A protein surface built mostly from loops poses a mixed chemical problem: a binder must cover exposed hydrophobic side chains while accommodating the backbone groups and charges between them. Here the surface belongs to a Caulobacter gluconolactonase, and its partner is an 85-residue helical minibinder. All structures and binding changes described are computational predictions rather than experimental observations.

Target sequence: MFGDPLSLPVKPQAGDLWVAATMVTDDKLKLGLSRILLLGPDLQIKAALHTGDFGMVSGLAVNPRTGELNALDPFARNVTRIDAEGLRVPGQASLLPGRGLGSMVFLPDGGALAGEHLSGQAPPFTGEGRLVRFDADGRVTRFYRPEYHGGVMGFLGVTHLTVLSDGKTVAYVSETGHTVYRYDIEADAQLSPLYVRTDPPGMVFGIAATPNDDVLVSCGNEVRRVAQDGSVLRTYAVPEGRGWSFLRVTDDGAHFWAGDFFSGQLAKIALDSGELVASVKLDIPFGVTSIVEAKVA

Starting binder sequence: MDYDEIYELFPDIAWNSHEVYFAGLLEEYIEELEELLGDIPEFKPLIEKAKELAKKGNHWGAHKTIYKIAEIYWENYYEPYLESQ

Backbone model:
């Protein structure tokens, strides 16, 4: 049982942030008690919810219509939902039970697109590395078979994705690979890659689309902004650390959040100036994997 | 053969030897795989390949080779061992 004194339910308020922050209990696997934190705008922890899974929450997505949080755990192969009042949604998850979904975005039609990990840091590796499309009721409507690249064991398949403003072009990565891929979900077609780190290859980790369809790419110790022609428009500095990985552009389109997986640092950076405007270290090494703004209904 | 000891190396390799984490540990893990598996003919050429790739700084090629070692180990050694318990 989880004895966290800051337990949910706590109703999210404007300016609050959801943070995936698994409590690691197995240091070899970097897995543990999957957990979601609610932070206030001052970046202080307001509440916590333990999902009940042993795994790692990798991705968070808030349904823009309902305010419902989806917390994806590709290792436990489960999705936890929290409503706009801060209550866990009861009953069976309607996503894709038994599959390691680790990232999710909502589509303009009210549906969603999720990336499937091949889970595990050791064999057997499971999953098929697909893009999975859901309707607004959470039912699977389509599977896609995109190209993907695994650089390191356990980080295969589609680990992070974003959808461009056309609502059909998906940029995505296999974390620890060297390529940002593109896929057209209306044409059901692999497109040419957006960006490749070559010579020697460098790793890419997380991505996020800007309002004008540039793609931010985290590279461990910096973030690169890439235009749709593949050119690097600029580089953003991040605080000291080598595990800067997940990215999220803010709802107002003016900033992005970045997180350092190794240290549990979060940084908010201005898209136009590159200024570090806020930061916190949560003292949760190897557990902080995603952030998203709460939507107050 | 200590089946569990060998299996437990793979999570360590995944987290402790890749470029972001601690790329310099990769050669040490490959040497440990060689000590434990290097006399088995189906692993020997793969271990030699991983060593060569890591020495040249091709860490991704080395990891990909270790991934093949892990799959072979699971299929031919560890899974049968677990089923026999």
């Amino acid at each position: 049982m989880f004895g966290d004194p800051l337990s949910l339910p706590v109703k999210p308020q404007a300016g609050d942030l959801w943070v995936a922050a698994t409590m690691v209990t197995d240091d070899k696997l970097k897995l543990g008690l999957s957990r979601i934190l609610l932070l206030g705008p001052d970046l202080q922890i307001k509440a916590a919810l333990h999902t009940g899974d042993f795994g790692m929450v990798s991705g968070l997505a808030v349904n823009p219509r309902t305010g419902e949080l989806n917390a994806l755990d590709p290792f436990a192969r489960n999705v936890t939902r929290i409503d706009a009042e801060g209550l866990r949604v009861p009953g069976q998850a309607s996503l894709l039970p038994g599959r390691g979904l680790g990232s999710m975005v909502f589509l303009p039609d009210g549906g969603a697109l999720a990336g499937e990990h091949l889970s595990g840091q050791a064999p057997p590796f499971t999953g098929e590395g697909r893009l999975v499309r859901f309707d607004a009721d959470g039912r699977v409507t389509r599977f896609y078979r995109p190209e993907y690249h695994g650089g390191v064991m356990g980080f295969l398949g589609v680990t992070h994705l974003t959808v461009l403003s056309d609502g059909k072009t998906v940029a995505y990565v296999s974390e620890t690979g060297h390529t940002v891929y593109r896929y057209d979900i209306e044409a059901d077609a692999q497109l040419s890659p957006l960006y490749v780190r070559t010579d020697p290859p460098g790793m890419v980790f997380g991505i996020a689309a800007t309002p004008n369809d540039d793609v931010l790419v985290s590279c461990g110790n910096e973030v690169r902004r890439v235009a749709q022609d593949g050119s690097v428009l600029r580089t953003y500095a991040v605080p000291e650390g080598r595990g800067w990985s997940f990215l999220r552009v803010t709802d107002d389109g003016a900033h992005f959040w970045a997180g350092d997986f190794f240290s549990g640092q979060l940084a908010k950076i201005a898209l136009d100036s590159g200024e570090l405007v806020a930061s916190v270290k949560l003292d949760i090494p190897f557990g902080v994997t995603s952030i998203v703004e709460a939507k107050v209904a | 053969m200590d089946y569990d000891e060998i299996y437990e190396l793979f999570p360590d390799i995944a987290w402790n030897s890749h470029e972001v984490y601690f790329a310099g540990l990769l050669e040490e893990y490959i040497e440990e795989l060689e000590e434990l598996l290097g006399d088995i003919p189906e692993f020997k050429p793969l271990i030699e390949k991983a060593k060569e790739l890591a020495k040249k700084g091709n860490h991704w090629g080395a990891h990909k080779t270790i991934y093949k070692i892990a799959e072979i180990y699971w299929e031919n050694y560890y899974e049968p061992y677990l089923e026999s318990q």

Each mutant is made from, and compared with, the best binder so far, called the reference. Its changes are carried forward only if it outperforms that reference.

## Positions 7 and 67

The mutant p.Tyr7Trp with p.Tyr67Val underperforms the starting design in silico. Originally, binder Tyr7 in helix 1 hydrogen-bonds to the backbone of target Pro123, while Tyr67 in helix 4 lies against target Phe125, Met153 and Leu156. Both changes remove a hydroxyl and alter bulk, but the mutant cannot be placed reliably, and neither can be blamed alone.

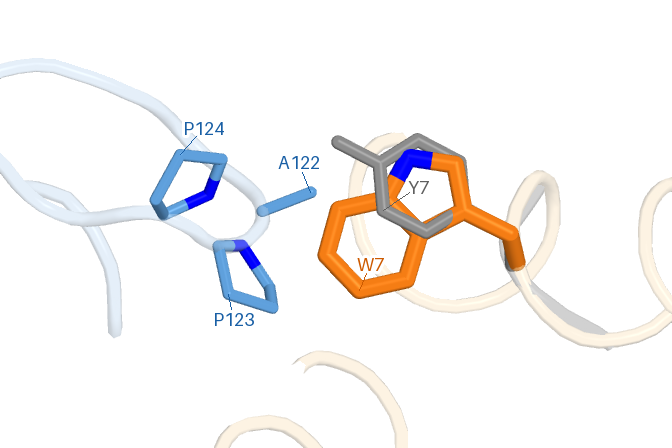
The change p.Tyr7Trp is laid onto the reference pose, with the old side chain gray, the new one orange and target Ala122, Pro123 and Pro124 blue. Throughout, dashed lines are the polar contacts of just the one model drawn; the text goes by what most predictions agree on, which may be fewer bonds.

## Positions 20 and 60

Combining p.Val20Trp and p.Trp60Ile leaves computed performance about level. Binder Val20 only grazes target Arg242, and its replacement finds no lasting partner. In helix 4, Trp60 covers target Gly177, His178, Pro201 and Met203, whereas the smaller isoleucine retains only His178. New packing elsewhere, of binder Trp15 on target Phe75 and binder Tyr21 on target Met203, may compensate. Neither change is kept.

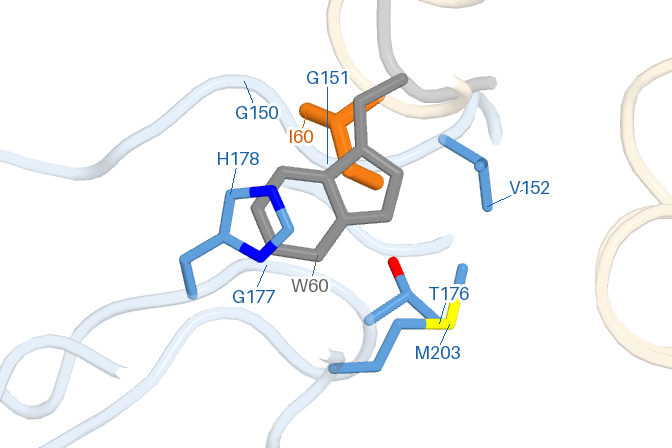
The change p.Trp60Ile appears with target Val152, Gly177, His178 and Met203.

## Positions 8 and 21

With p.Glu8Gln and p.Tyr21Asn, the binder underperforms in silico. In the reference's first helix, Glu8 brushes target Lys28 and Tyr21 rests on target Phe262. Losing that aromatic pairing is a plausible cost, although the changes are not separated and the new contacts are uncertain.

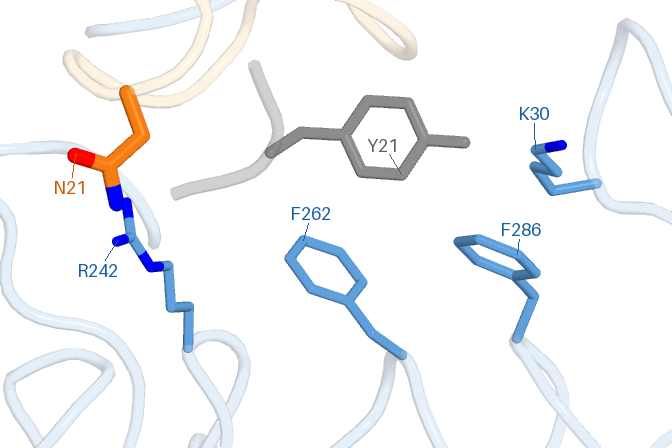
The change p.Tyr21Asn is overlaid on the reference pose near target Arg242, Phe262 and Phe286.

## Position 19

On its own, p.Glu19Leu underperforms in silico. Binder Glu19, in helix 1, leans on target Met203. Leucine might seem a natural partner for methionine, yet the mutant has no dependable placement. The contacts do not explain this result.

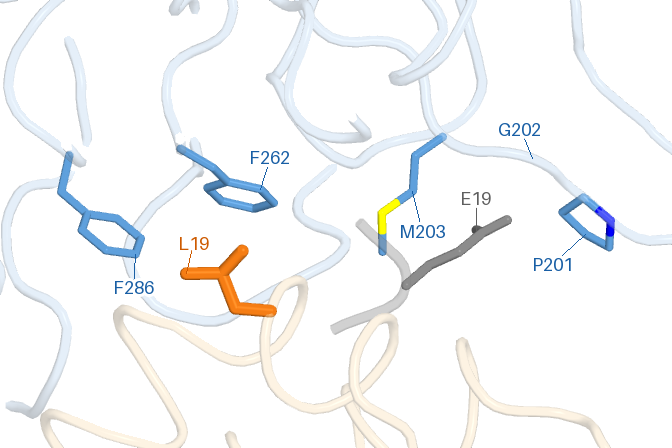
The change p.Glu19Leu is set on the reference pose beside target Pro201, Met203 and Phe262.

## Positions 71 and 74

The pair p.Glu71Gln and p.Trp74His underperforms the reference in silico. From helix 4, Glu71 meets target Phe125, and Trp74 covers target Pro123 and Pro124. Proline rings pack well against broad aromatic faces, so the smaller histidine may cover them poorly. Without a reliable model or separate changes, this remains an inference.

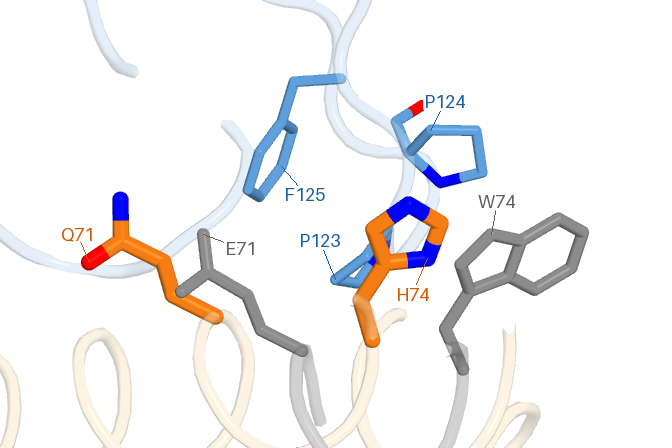
The changes p.Trp74His and p.Glu71Gln appear with target Pro123, Pro124 and Phe125.

## Positions 12 and 19

When p.Asp12His accompanies p.Glu19Leu, the mutant underperforms in silico. Binder Asp12 forms a salt bridge with target Lys28, which histidine cannot reproduce, and Glu19 contacts target Met203. The new arrangement is unresolved. Since the leucine change is unfavorable alone, this result does not establish that the salt bridge matters.

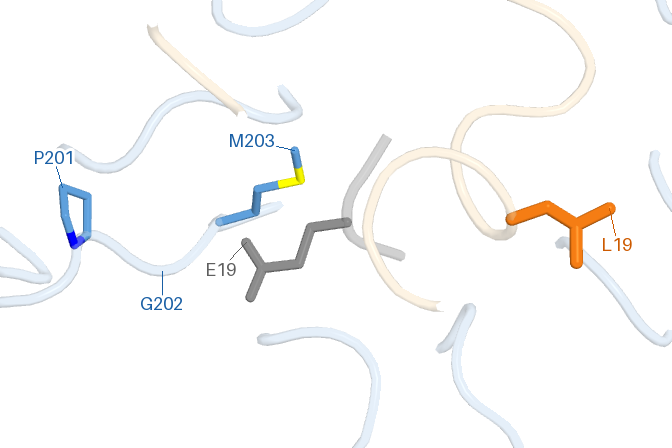
The change p.Glu19Leu is superimposed on the reference pose by target Pro201, Gly202 and Met203.

## Position 70

The single change p.Ala70Phe underperforms in silico. Binder Ala70, in helix 4, sets its methyl group against target Pro123. A phenyl ring probably needs more room than this close approach allows, although no trustworthy pose emerges to confirm crowding.

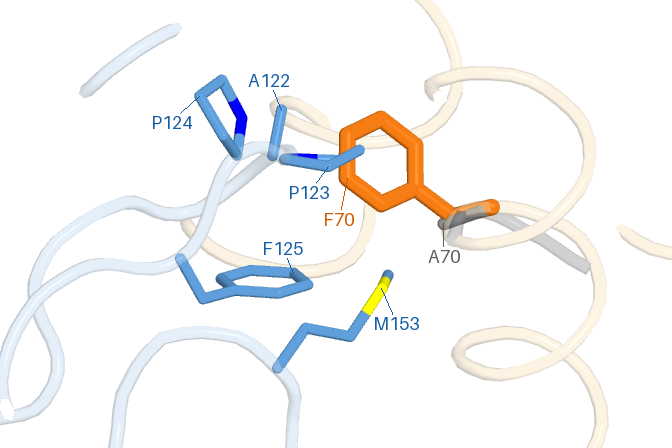
The change p.Ala70Phe is laid onto the reference pose near target Pro123, Phe125 and Met153.

## Positions 11 and 70

A mutant carrying p.Pro11Leu and p.Ala70Trp underperforms in silico. In the reference, Pro11 touches target Lys28, Leu29 and Ala122, and Ala70 touches target Pro123. The mutant's contacts are uncertain. Its result fits a shortage of space at position 70, though replacing the proline may also contribute.

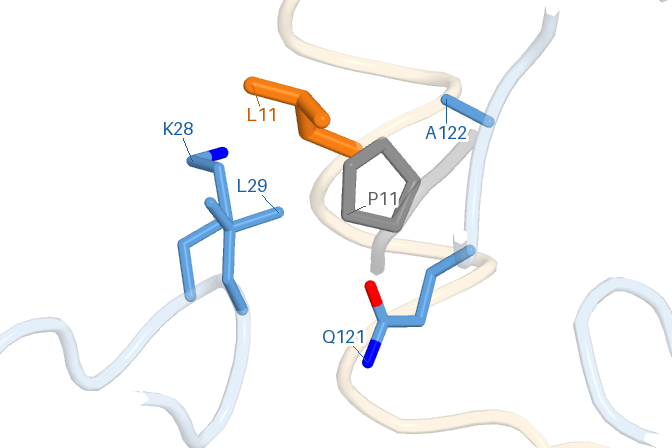
The change p.Pro11Leu is overlaid on the reference pose with target Lys28, Leu29, Gln121 and Ala122.

## Position 67

Introducing p.Tyr67Thr gives a mutant that greatly outperforms in silico and becomes the reference. Where tyrosine lay against target Phe125, Met153 and Leu156, threonine meets target Val152 and Met153 and hydrogen-bonds to the Met153 backbone. Binder Trp60 also reaches target Val152. Meanwhile, binder Pro11 loses its packing against target Lys28 and Leu29, as does binder Asp12 against Lys28.

A short, hydroxyl-bearing side chain plausibly lets helix 4 settle against this loop. The similarly shaped valine lacks that hydroxyl, but its earlier result is confounded by the change at position 7.

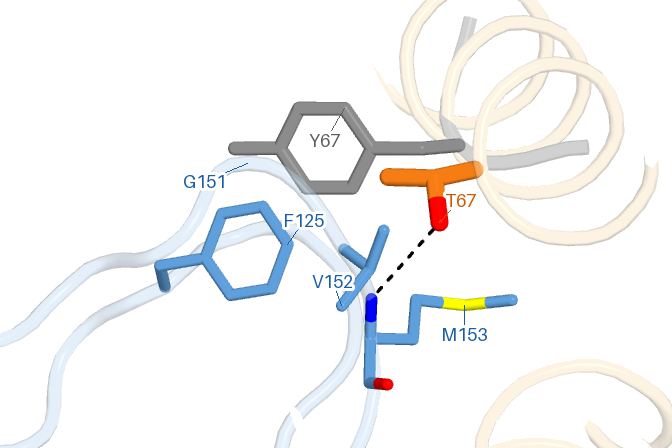
For p.Tyr67Thr, the old binder is laid onto the new pose beside target Phe125, Val152 and Met153.

## Positions 11 and 21

Together, p.Pro11Ile and p.Tyr21Arg severely underperform the Thr67 reference in silico. In that reference, Pro11 contacts target Ala122, while Tyr21 lies over target Gly202 and Met203 and hydrogen-bonds to the Pro201 backbone. A flexible, charged arginine may suit this patch poorly, but the mutant has no clear placement and the isoleucine could share responsibility.

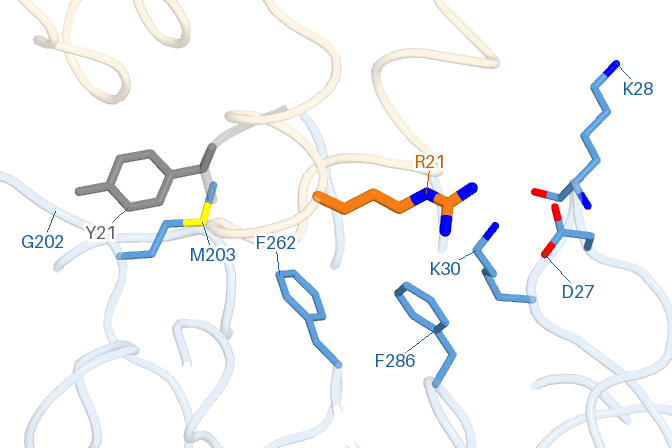
The change p.Tyr21Arg is set on the reference pose among target Lys30, Gly202, Met203 and Phe262.

## Positions 15 and 71

The combination of p.Trp15Ile and p.Glu71Lys underperforms by a wide margin in silico. Binder Trp15, in helix 1, nestles among target Leu29, Leu31, Phe75 and Ser119 and hydrogen-bonds to the Leu29 backbone. Isoleucine, which has no side-chain donor, touches target Leu29, Lys30 and Phe155 without that bond. Binder Lys71 gives up glutamate's packing on target Pro123 and Phe125, and Trp60 loses target Gly202. Either change could account for the decline.

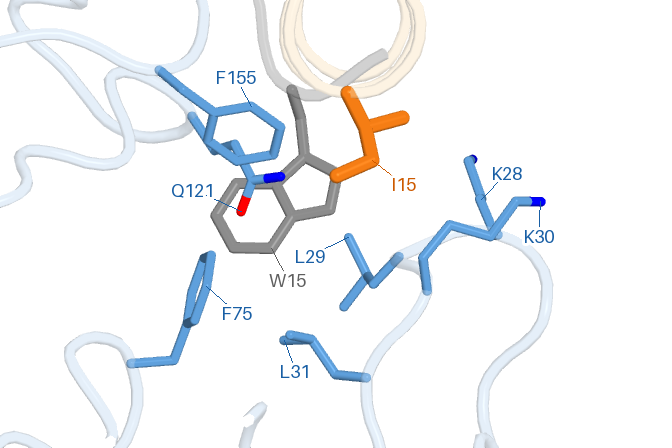
The change p.Trp15Ile appears with target Leu29, Lys30, Leu31, Phe75 and Phe155.

## Positions 14 and 15

With p.Ala14Gln and p.Trp15Tyr, the mutant greatly underperforms in silico. Binder Ala14 fits against target Gly120, Gln121 and Met153, where glutamine may be too long. Tyrosine, although aromatic, may miss tryptophan's hydrogen bond to target Leu29. No convincing pose is available to distinguish these explanations.

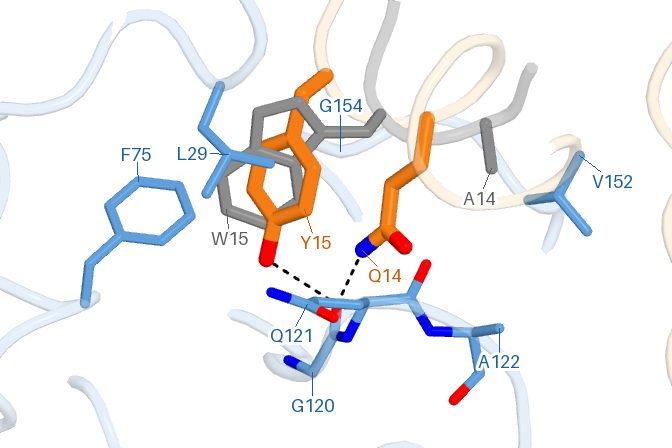
The changes p.Trp15Tyr and p.Ala14Gln are shown with target Leu29, Phe75, Gly120 and Gln121.

## Positions 10 and 70

Pairing p.Phe10Ile with p.Ala70Val makes the binder underperform sharply in silico. Binder Phe10 and Ala70 both touch target Met153, from helices 1 and 4, and Ala70 also meets target Pro123. The new contacts are uncertain. Both replacements are β-branched, which generally suits helices less well, and even valine may crowd position 70.

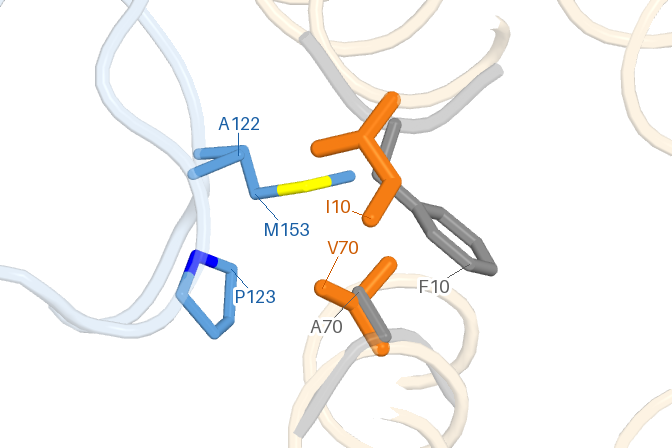
The changes p.Phe10Ile and p.Ala70Val are overlaid on the reference pose by target Ala122, Pro123 and Met153.

## Positions 11 and 21 again

The mutant p.Pro11Glu with p.Tyr21Leu outperforms in silico, and both changes join Thr67 in the reference. Glu11 only skims target Ala122, against which proline packed, while binder Ala14 gains contact with that alanine. Leu21 exchanges tyrosine's contacts with target Pro201, Gly202 and Met203 for hydrophobic packing on target Phe262. Removing proline may relax helix 1, or leucine may fit this nonpolar area better; their contributions are not separated.

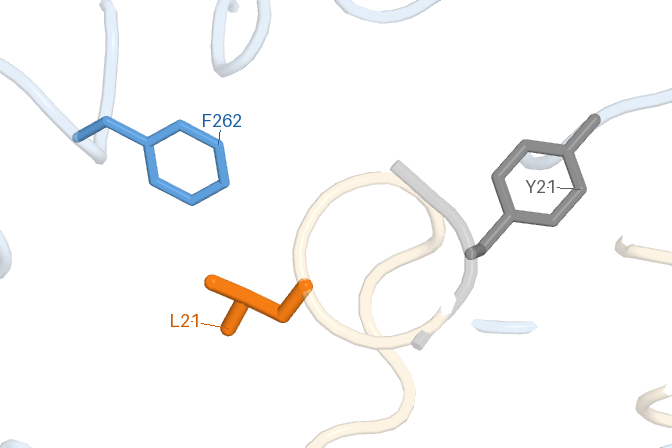
For p.Tyr21Leu, the old binder is laid onto the new pose beside target Phe262.

## Positions 24 and 61

Adding p.Gly24Asp and p.Gly61Asn yields a mutant that outperforms in silico, so both are kept. Neither glycine had a lasting target contact. Asp24, in helix 2, now forms a salt bridge with target Arg242, while Asn61, in helix 4, just grazes target Pro201. Binder Trp15 loses packing against target Phe155. The charge pair is a plausible source of the gain, though replacing flexible glycines may also steady the helices.

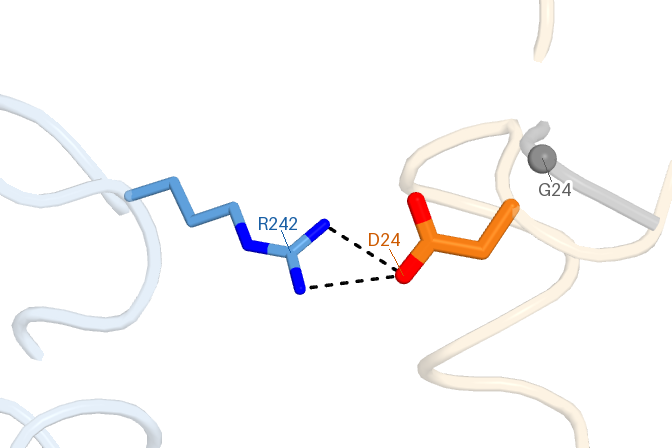
The change p.Gly24Asp appears with target Arg242.

## What the predictions favor

The best design of the series carries p.Pro11Glu, p.Tyr21Leu, p.Gly24Asp, p.Gly61Asn and p.Tyr67Thr. It far outperforms the start in silico, and its interface is modelled with confidence.

Its sequence is: MDYDEIYELFEDIAWNSHEVLFADLLEEYIEELEELLGDIPEFKPLIEKAKELAKKGNHWNAHKTITKIAEIYWENYYEPYLESQ

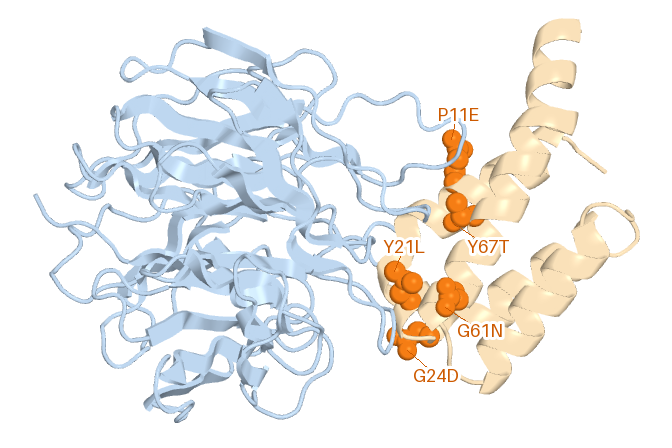
The whole final complex shows the target in pale blue and the binder in pale orange, with side chains that differ from the start as orange spheres.

The predictions favor hydrophobic packing combined with hydrogen bonds to the target's loop backbones. Binder Tyr7 bonds to target Pro123, Trp15 to target Leu29, Trp60 to target Thr176, and both His63 and Thr67 to target Met153. The evidence is clearest for small, hydroxyl-bearing threonine at position 67; position 60 tolerates isoleucine in one earlier double mutant.

Around these bonds, the favored binder keeps alanine at positions 14 and 70, with Glu71 and Trp74 along the target's Pro123 loop. Binder His18, Leu21 and Phe22 gather around target Met203, and acidic Asp24 faces target Arg242.

The predictions argue against a bulky residue at binder position 70 and leucine at position 19. Less directly, because the evidence comes from paired changes, they discourage replacing Trp15 or Trp74, enlarging Ala14, or putting asparagine or arginine at position 21.